The target was a D-Ala-D-Ala carboxypeptidase family metallohydrolase from Pseudomonadota.

Target sequence: MSERISPHFRRGEFACSCGCGFDTVDHGTLEILEATREHFGVPVTVTSGCRCPEYNARIGGAAHSQHKVSRAADIQVKGVDPDEVHDWIDANFPFVSLGRYDTFTHVDTRSDGPARWDG

Starting antibody Fv, numbered sequentially along each chain: VH: EVQLVESGGGLVQPGGSLRLSCAASGFSLSSHHLHWVRQAPGKGLEWVAYISPDGKFTSYADSVKGRFTISADTSKNTAYLQMNSLRAEDTAVYYCARLDKTRGRRRRQKVSILLDYWGQGTLVTVSS VL: DIQMTQSPSSLSASVGDRVTITCRASQSSSSYLAWYQQKPGKAPKLLIYSGSSLQSGVPSRFSGSRSGTDFTLTISSLQPEDFATYYCQQYSLFSFTFGQGTKVEIK

Predicted starting complex, target first:
């Protein structure tokens, strides 16, 4: 059982899917996820957190993906449409970058943002 | 027409309290962040606090954290800044301002975050 | 968190002069930057957003540019009404940061 790093999240939830052990998360990103969890009142699943360079390349991720530097998370909120999650974060935390996807919401704390895109 | 009108400023002794109001018209506070920015006499602009559209999320400058509280009543379309434990260095004109975003037209677009409408300010003087 | 260093703190220039004001960010960032003009006794007024885009009604003599962490406001031909203090502004996560201001005086 991994270390709890905030009221609702453990370090292992952010681990690279390849199993290499890369599992850090930017504090700002974690704060957004906690605010999202608190607002919706239901579980937030991190479907993708960290991606090591090798894994990111293997799945076709962007060369400069914020997942490679622990600043990004792809999330799903139980029973909540990804568009609703996206729109709520956009309204309340306009300073972060957001990607709108059909089945999840991408959020990151990139230093050259904020950016908005459709997946 | 978008307008923001501050009120509640005045003279107060150190250690005292004041509540500032920012009445918004021409838009709903439920759709925009509202910010407080202050300017001490002869000095530059200093950001103080913001409140999110749903009123649940706030942020404060370190210089006021623990002493000031921002709030909003969306039914009155008004934001408030409760200022406690006032110090001489809190003497300033206090502005409220609305946050806006701009967007590009590219697939991955960058957004500017800016304060597009400002009130005329209300003066707070903290003096013994 | 980004610190903004604005220079010069003040300058004097003649009508028609080209005036340049610089804001330097404390760290490498491509975040967009806004410029505000403030006249005595008035609230600040947005001048330039997204680093280089003019707000509606702002004269074309104002322009903004960027080189690395240096952001520049230029007034190509100073007019009497440009007597004001200018502020740059950038955001950091969860907060805003203003430069210290540049007072432009007409000789």
């Amino acid at each position: 059982m991994s270390e709890r790093i905030s009221p609702h999240f453990r370090r292992g939830e952010f681990a690279c899917s390849c199993g290499c052990g890369f599992d850090t998360v930017d504090h700002g990103t974690l704060e957004i996820l906690e605010a999202t969890r608190e607002h919706f009142g239901v579980p937030v699943t991190v479907t993708s957190g960290c991606r090591c360079p090798e894994y990111n390349a293997r799945i076709g991720g962007a060369a400069h993906s914020q997942h490679k530097v622990s600043r990004a998370a792809d999330i799903q909120v139980k029973g909540v449409d990804p568009d609703e999650v996206h729109d709520w974060i956009d309204a309340n935390f306009p300073f972060v970058s957001l990607g709108r996807y059909d089945t999840f919401t991408h959020v990151d704390t990139r230093s050259d943002g904020p950016a908005r895109w459709d997946g | 027409e978008v307008q923001l009108v501050e009120s509640g400023g005045g003279l107060v002794q150190p250690g005292g309290s004041l509540r500032l109001s920012c009445a918004a018209s021409g838009f709903s506070l439920s759709s925009h962040h509202l910010h407080w920015v202050r300017q001490a006499p002869g000095k530059g602009l200093e950001w103080v606090a913001y409140i999110s559209p749903d009123g649940k999320f706030t942020s404060y400058a370190d210089s006021v954290k623990g002493r000031f509280t921002i709030s909003a009543d969306t039914s009155k379309n008004t934001a408030y800044l409760q200022m406690n434990s006032l110090r001489a260095e809190d003497t300033a004109v206090y502005y409220c301002a609305r946050l806006d975003k701009t967007r590009g037209r590219r697939r991955r677009q960058k957004v500017s975050i800016l304060l597009d409408y400002w009130g005329q300010g209300t003066l707070v003087t903290v003096s013994s | 968190d980004i610190q903004m260093t604005q220079s010069p703190s003040s300058l004097s220039a003649s009508v028609g002069d080209r005036v340049t004001i610089t804001c330097r960010a404390s760290q490498s960032s491509s975040s967009y930057l806004a410029w505000y003009q403030q006249k005595p006794g008035k609230a600040p007024k947005l001048l330039i957003y997204s680093g280089s885009s003019l707000q509606s009604g702002v004269p074309s003599r104002f322009s903004g540019s960027r080189s690395g962490t240096d952001f520049t406001l230029t007034i190509s031909s100073l007019q009497p009404e440009d007597f004001a203090t200018y502020y740059c502004q950038q955001y950091s996560l969860f907060s805003f940061t203003f430069g210290q201001g540049t007072k432009v005086e007409i000789k």

All structures and changes in binding were computed, and none was checked by experiment.

## Design 1

Heavy-chain I113T with light-chain S31F and F94Y made binding far less likely, by the model. Heavy-chain I113 had rested against target P94, F95 and P114, and light-chain F94 against target E31, I32 and F93. Added polarity at these largely hydrophobic contacts may have hurt, but no reliable pose emerged to show it. The starting antibody remained the parent sequence.

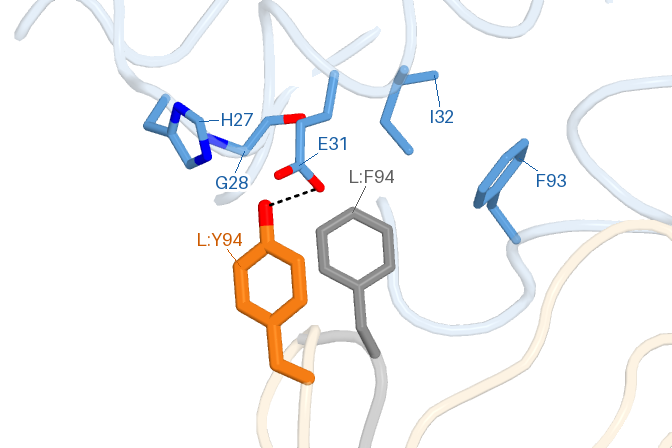
Light-chain F94Y near target E31, I32 and F93, with the old side chain gray, the new one orange and target residues blue. These views use one predicted model apiece and draw its polar contacts as dashes; the text goes by what most predictions agree on, which may be fewer bonds.

## Design 2

With heavy-chain I113L and light-chain Y32N, the modelled interface improved. The leucine stayed against target P94 and F95, though it left P114. The tyrosine had made no lasting contact, whereas the asparagine hydrogen-bonded to the backbone of target G113, suggesting that a short amide suited this loop. Both edits entered the parent sequence.

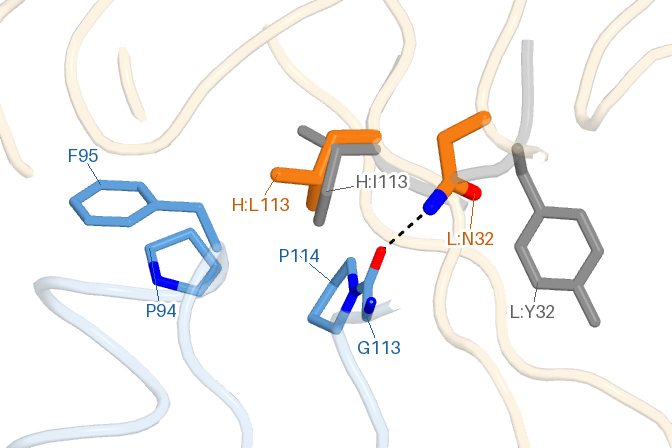
Heavy-chain I113L and light-chain Y32N beside target P94, F95, G113 and P114.

## Design 3

The calculation favored heavy-chain Y50F and Q109S, and both were kept. The tyrosine had only grazed target F95, while the phenylalanine packed against it, plausibly helped by losing the hydroxyl. The serine preserved the backbone hydrogen bond to target R116, which needs no particular side chain. Heavy-chain R107 also gained a backbone bond to target D118.

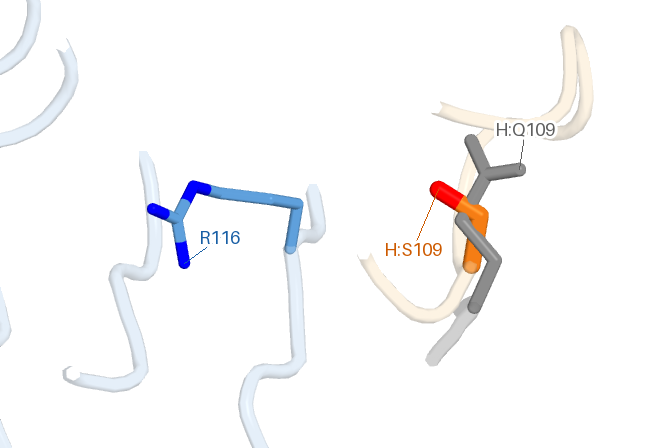
Heavy-chain Q109S beside target R116.

## Design 4

Heavy-chain V111R and light-chain L93W were strongly disfavored by the calculation and were dropped. The arginine kept the valine's contacts and added a salt bridge to target D90, but brought positive charge close to target R116. The tryptophan added contact with target V96. Meanwhile, heavy-chain F50 lost target F95, and heavy-chain K101 lost its bond to the target D90 backbone. Repulsion and displaced neighbors may have outweighed the gains.

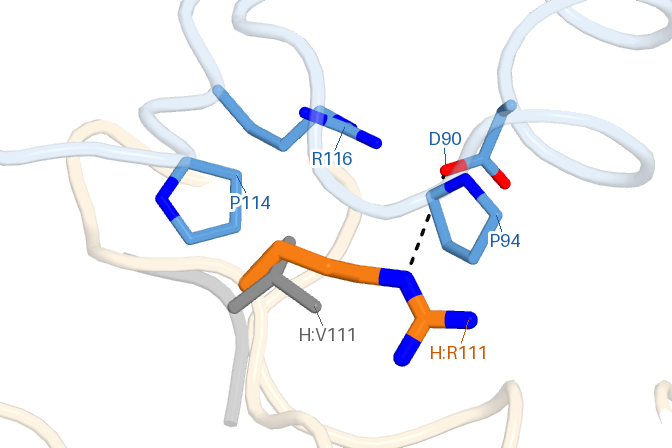
Heavy-chain V111R among target D90, P94, P114 and R116.

## Design 5

The modelled interface deteriorated with heavy-chain F57L and light-chain S30R. The leucine still met target F93 and also reached F95, but could offer them no aromatic ring. The serine had touched target D112 and hydrogen-bonded to the G113 backbone, whereas the arginine found no stable partner, even with that aspartate nearby. The parent sequence was unchanged.

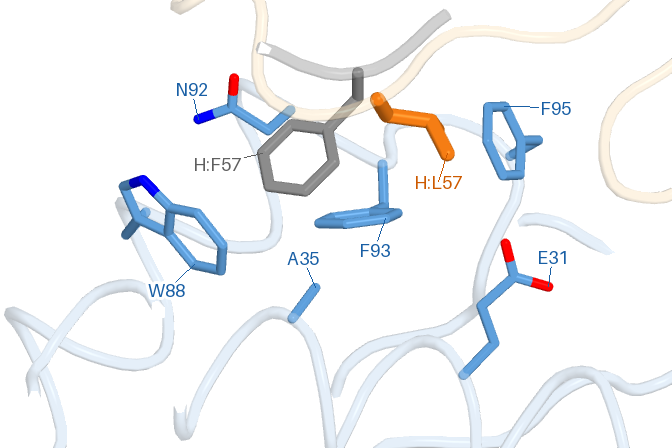
Heavy-chain F57L near target W88, F93 and F95.

## Design 6

Heavy-chain L113V with light-chain S29A and L93I was less likely to bind, by the model, and was not retained. The valine held target F95 but lost P94, perhaps for lack of reach. The isoleucine exchanged target G28 for V96 while keeping F95 and T109. Light-chain position 29 only brushed target S111 before and after.

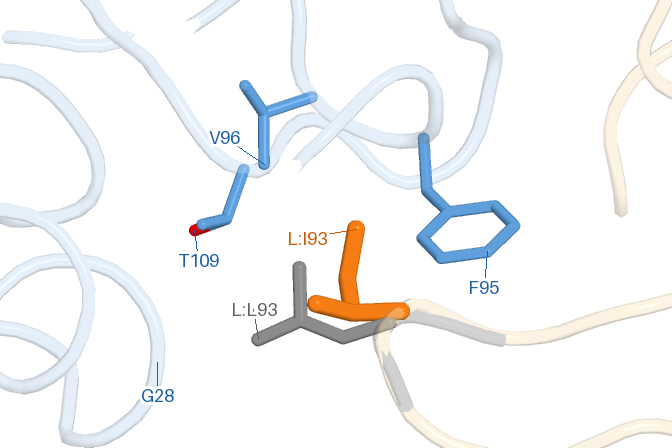
Light-chain L93I among target G28, F95, V96 and T109.

## Design 7

Heavy-chain H33I and K101P were disfavored by the calculation, so the parent sequence stood. The histidine's hydrogen bond to the target N92 backbone disappeared, as did the lysine's salt bridge and hydrogen bond with target D90. Both replacements lay against target P94, and heavy-chain R105 took over the salt bridge. This apparently did not compensate for the original polar contacts.

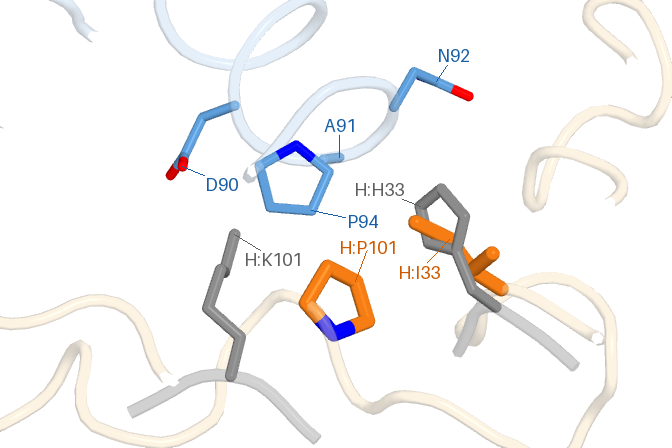
Heavy-chain H33I and K101P beside target D90, A91, N92 and P94.

## Design 8

Heavy-chain T102R and L114M with light-chain Y91T made binding more likely, by the model, and were carried forward. The contacts offered little explanation. Neither heavy-chain position touched the target consistently, and the light-chain threonine gave up the tyrosine's packing against target F95 and P114. Indirect effects were possible, since heavy-chain K101 gained contact with target P94 and light-chain F94 with target G28.

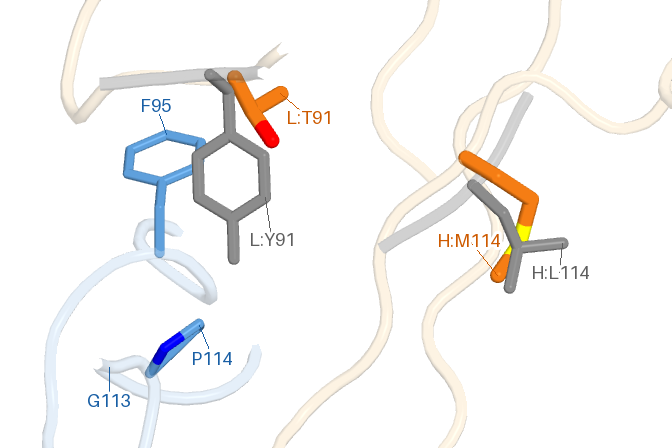
Light-chain Y91T and heavy-chain L114M near target F95, G113 and P114.

## Design 9

Heavy-chain R103K and light-chain S30Q left the modelled interface about as good as before, and were not adopted. The lysine lay against target R116 as the arginine had. The glutamine lost the serine's hydrogen bond to the target G113 backbone and only skimmed S111 and D112, suggesting that this bond was dispensable.

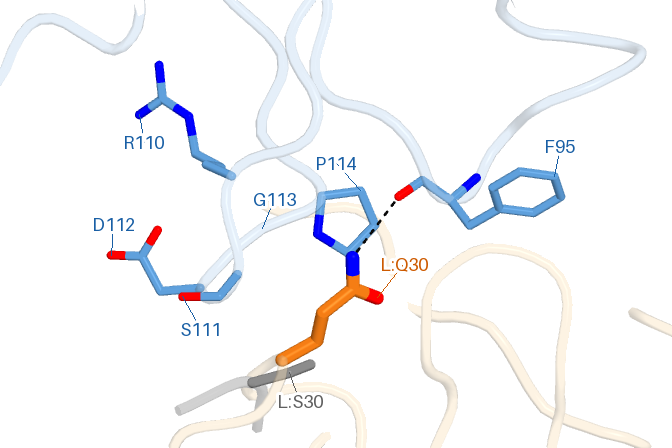
Light-chain S30Q near target S111, D112 and G113.

## Design 10

The calculation disfavored heavy-chain D54I with light-chain L93D, and both were discarded. The isoleucine bonded to target N92 through its backbone but lost the aspartate's hydrogen bond to target W88. The new light-chain aspartate lost the leucine's packing on target G28 and T109 and scarcely reached F95. A charge was probably ill suited to that greasy surface, although either edit could have caused the decline.

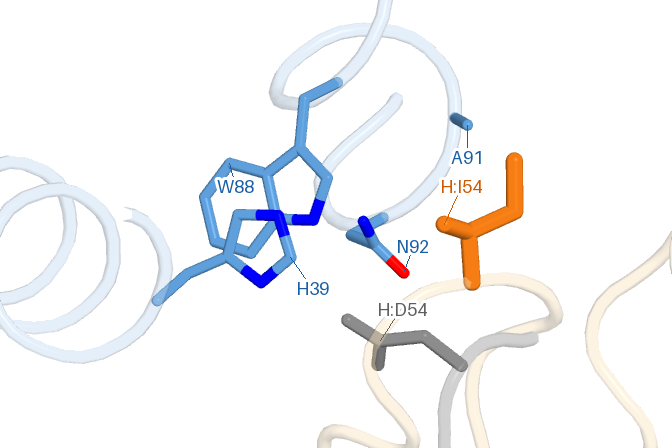
Heavy-chain D54I near target W88, A91 and N92.

## Design 11

After heavy-chain S52M and F57I, the modelled interface deteriorated, and the parent sequence was retained. The methionine extended beyond target N92 to F93, and the isoleucine touched target W88 as well as F93. However, heavy-chain D54 lost its hydrogen bond to target W88. Crowding at position 52 or, as in design 5, removal of the ring at 57 could have been responsible.

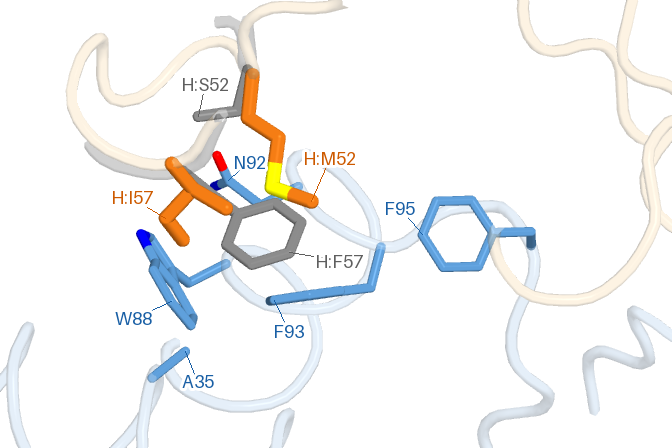
Heavy-chain F57I and S52M beside target W88, N92 and F93.

## Design 12

Heavy-chain K110R with light-chain F94W was about as likely to bind as the parent sequence, by the model, and did not replace it. The arginine turned glancing contacts into packing on target A115 and a hydrogen bond to the D112 backbone. The tryptophan kept target G28 and I32, reached F95 and hydrogen-bonded to E31. Loss of the bond between heavy-chain D54 and target W88 may have offset these additions.

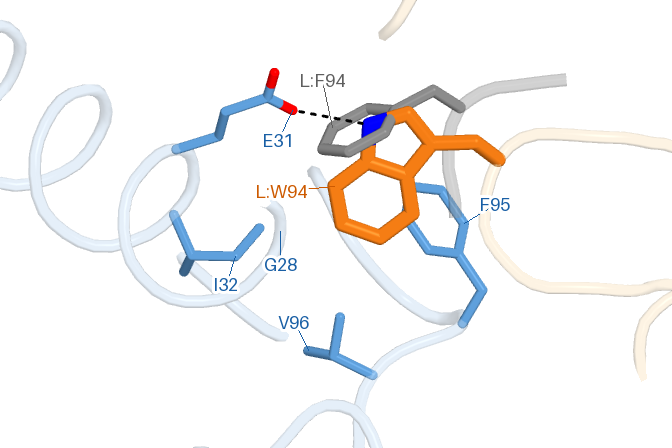
Light-chain F94W among target G28, E31, I32 and F95.

## Design 13

Heavy-chain S52T and K56G with light-chain S29I were favored by the calculation, giving a new parent sequence. The threonine stayed against target N92, the glycine forfeited the lysine's hydrogen bond to target H39, and the isoleucine remained marginal at target S111. The gain may have come from the heavy-chain loop settling differently, as its D54 now packed against target W88 and its F57 against target E31.

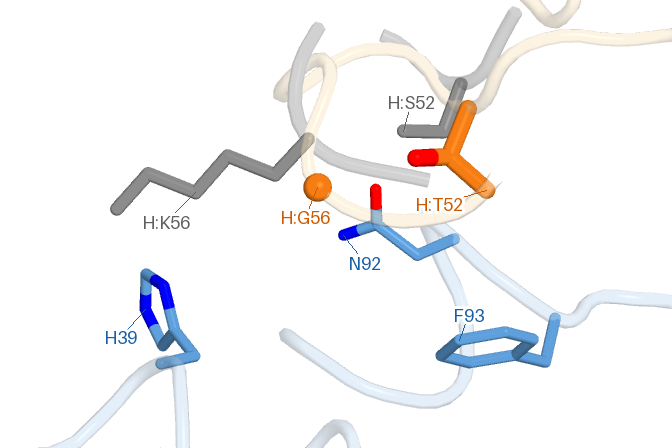
Heavy-chain S52T and K56G near target H39, N92 and F93.

## Design 14

The modelled interface deteriorated sharply with heavy-chain P53H and R108W and light-chain L93V, none of which was kept. The histidine traded the proline's contact with target N92 for a hydrogen bond to the A91 backbone, while neighboring heavy-chain D54 lost packing on target W88. The tryptophan stayed against target W117 and added A115. The valine lost target T109 and nearly lost F95. A reshaped heavy-chain loop or poorer light-chain packing might explain the decline.

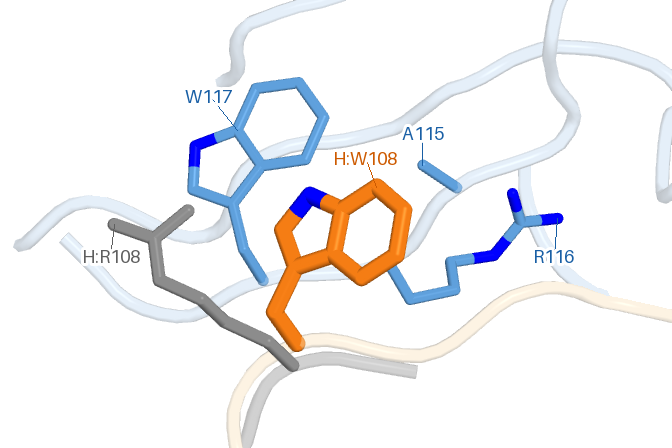
Heavy-chain R108W beside target A115, R116 and W117.

## Design 15

Heavy-chain F50L and R107Q were heavily disfavored by the calculation and were rejected. The leucine lost the phenylalanine's contact with target F95, while the glutamine settled against target D118, which the arginine had only grazed. Loss of aromatic packing was a plausible cause, though removing a positive charge near the target aspartate could also have contributed.

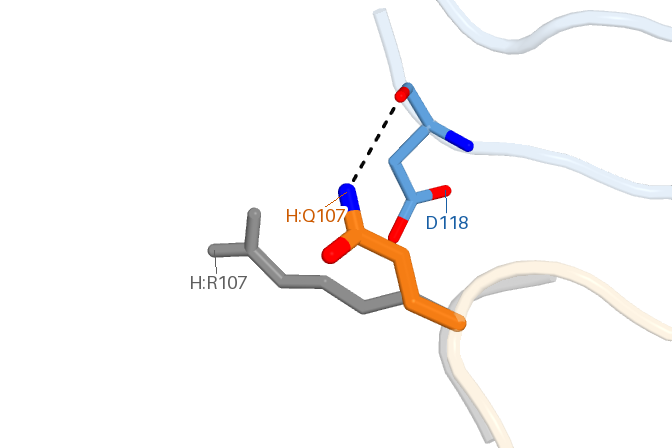
Heavy-chain R107Q beside target D118.

## What the predictions favored

Design 13 was the best overall, with a confidently modelled interface and a far greater predicted likelihood of binding than the starting antibody. It carried heavy-chain Y50F, S52T, K56G, T102R, Q109S, I113L and L114M, and light-chain S29I, Y32N and Y91T.

Final sequence: VH: EVQLVESGGGLVQPGGSLRLSCAASGFSLSSHHLHWVRQAPGKGLEWVAFITPDGGFTSYADSVKGRFTISADTSKNTAYLQMNSLRAEDTAVYYCARLDKRRGRRRRSKVSLMLDYWGQGTLVTVSS VL: DIQMTQSPSSLSASVGDRVTITCRASQSISSNLAWYQQKPGKAPKLLIYSGSSLQSGVPSRFSGSRSGTDFTLTISSLQPEDFATYYCQQTSLFSFTFGQGTKVEIK

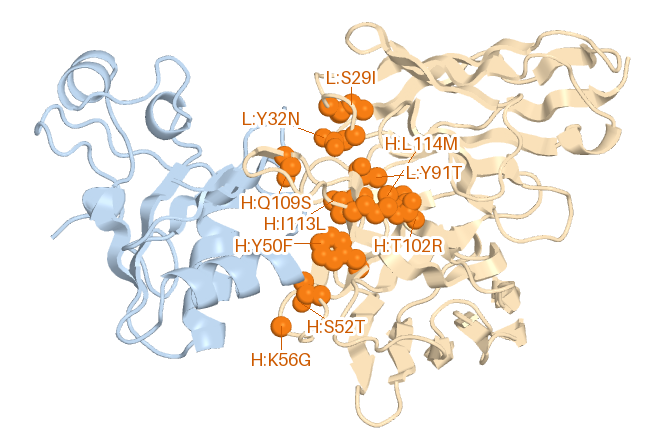
The final complex, with the target pale blue, the binder pale orange and side chains that differ from the start as orange spheres.

Because edits always came in groups, each positional preference was an inference. The predictions favored hydrophobic cover over target F93, P94 and F95, supplied by aromatic rings at heavy-chain 50 and 57 and light-chain 94, and by leucines at heavy-chain 113 and light-chain 93.

Around this patch, they favored polar partners: heavy-chain H33 for the target N92 backbone, heavy-chain D54 for target W88, heavy-chain K101 for target D90, and light-chain N32 for the target G113 backbone. Heavy-chain S109 and V111 paired with target R116 and P114 through the backbone. A small residue suited heavy-chain 52, while lysine and arginine both appeared acceptable at heavy-chain 103 and 110.

The calculation argued against aliphatic replacements at heavy-chain 50 and 57, shorter side chains at heavy-chain 113, arginine at heavy-chain 111, and every tested substitute for light-chain L93. Extra contacts brought no predicted benefit in designs that also disturbed the hydrophobic cover or its polar anchors.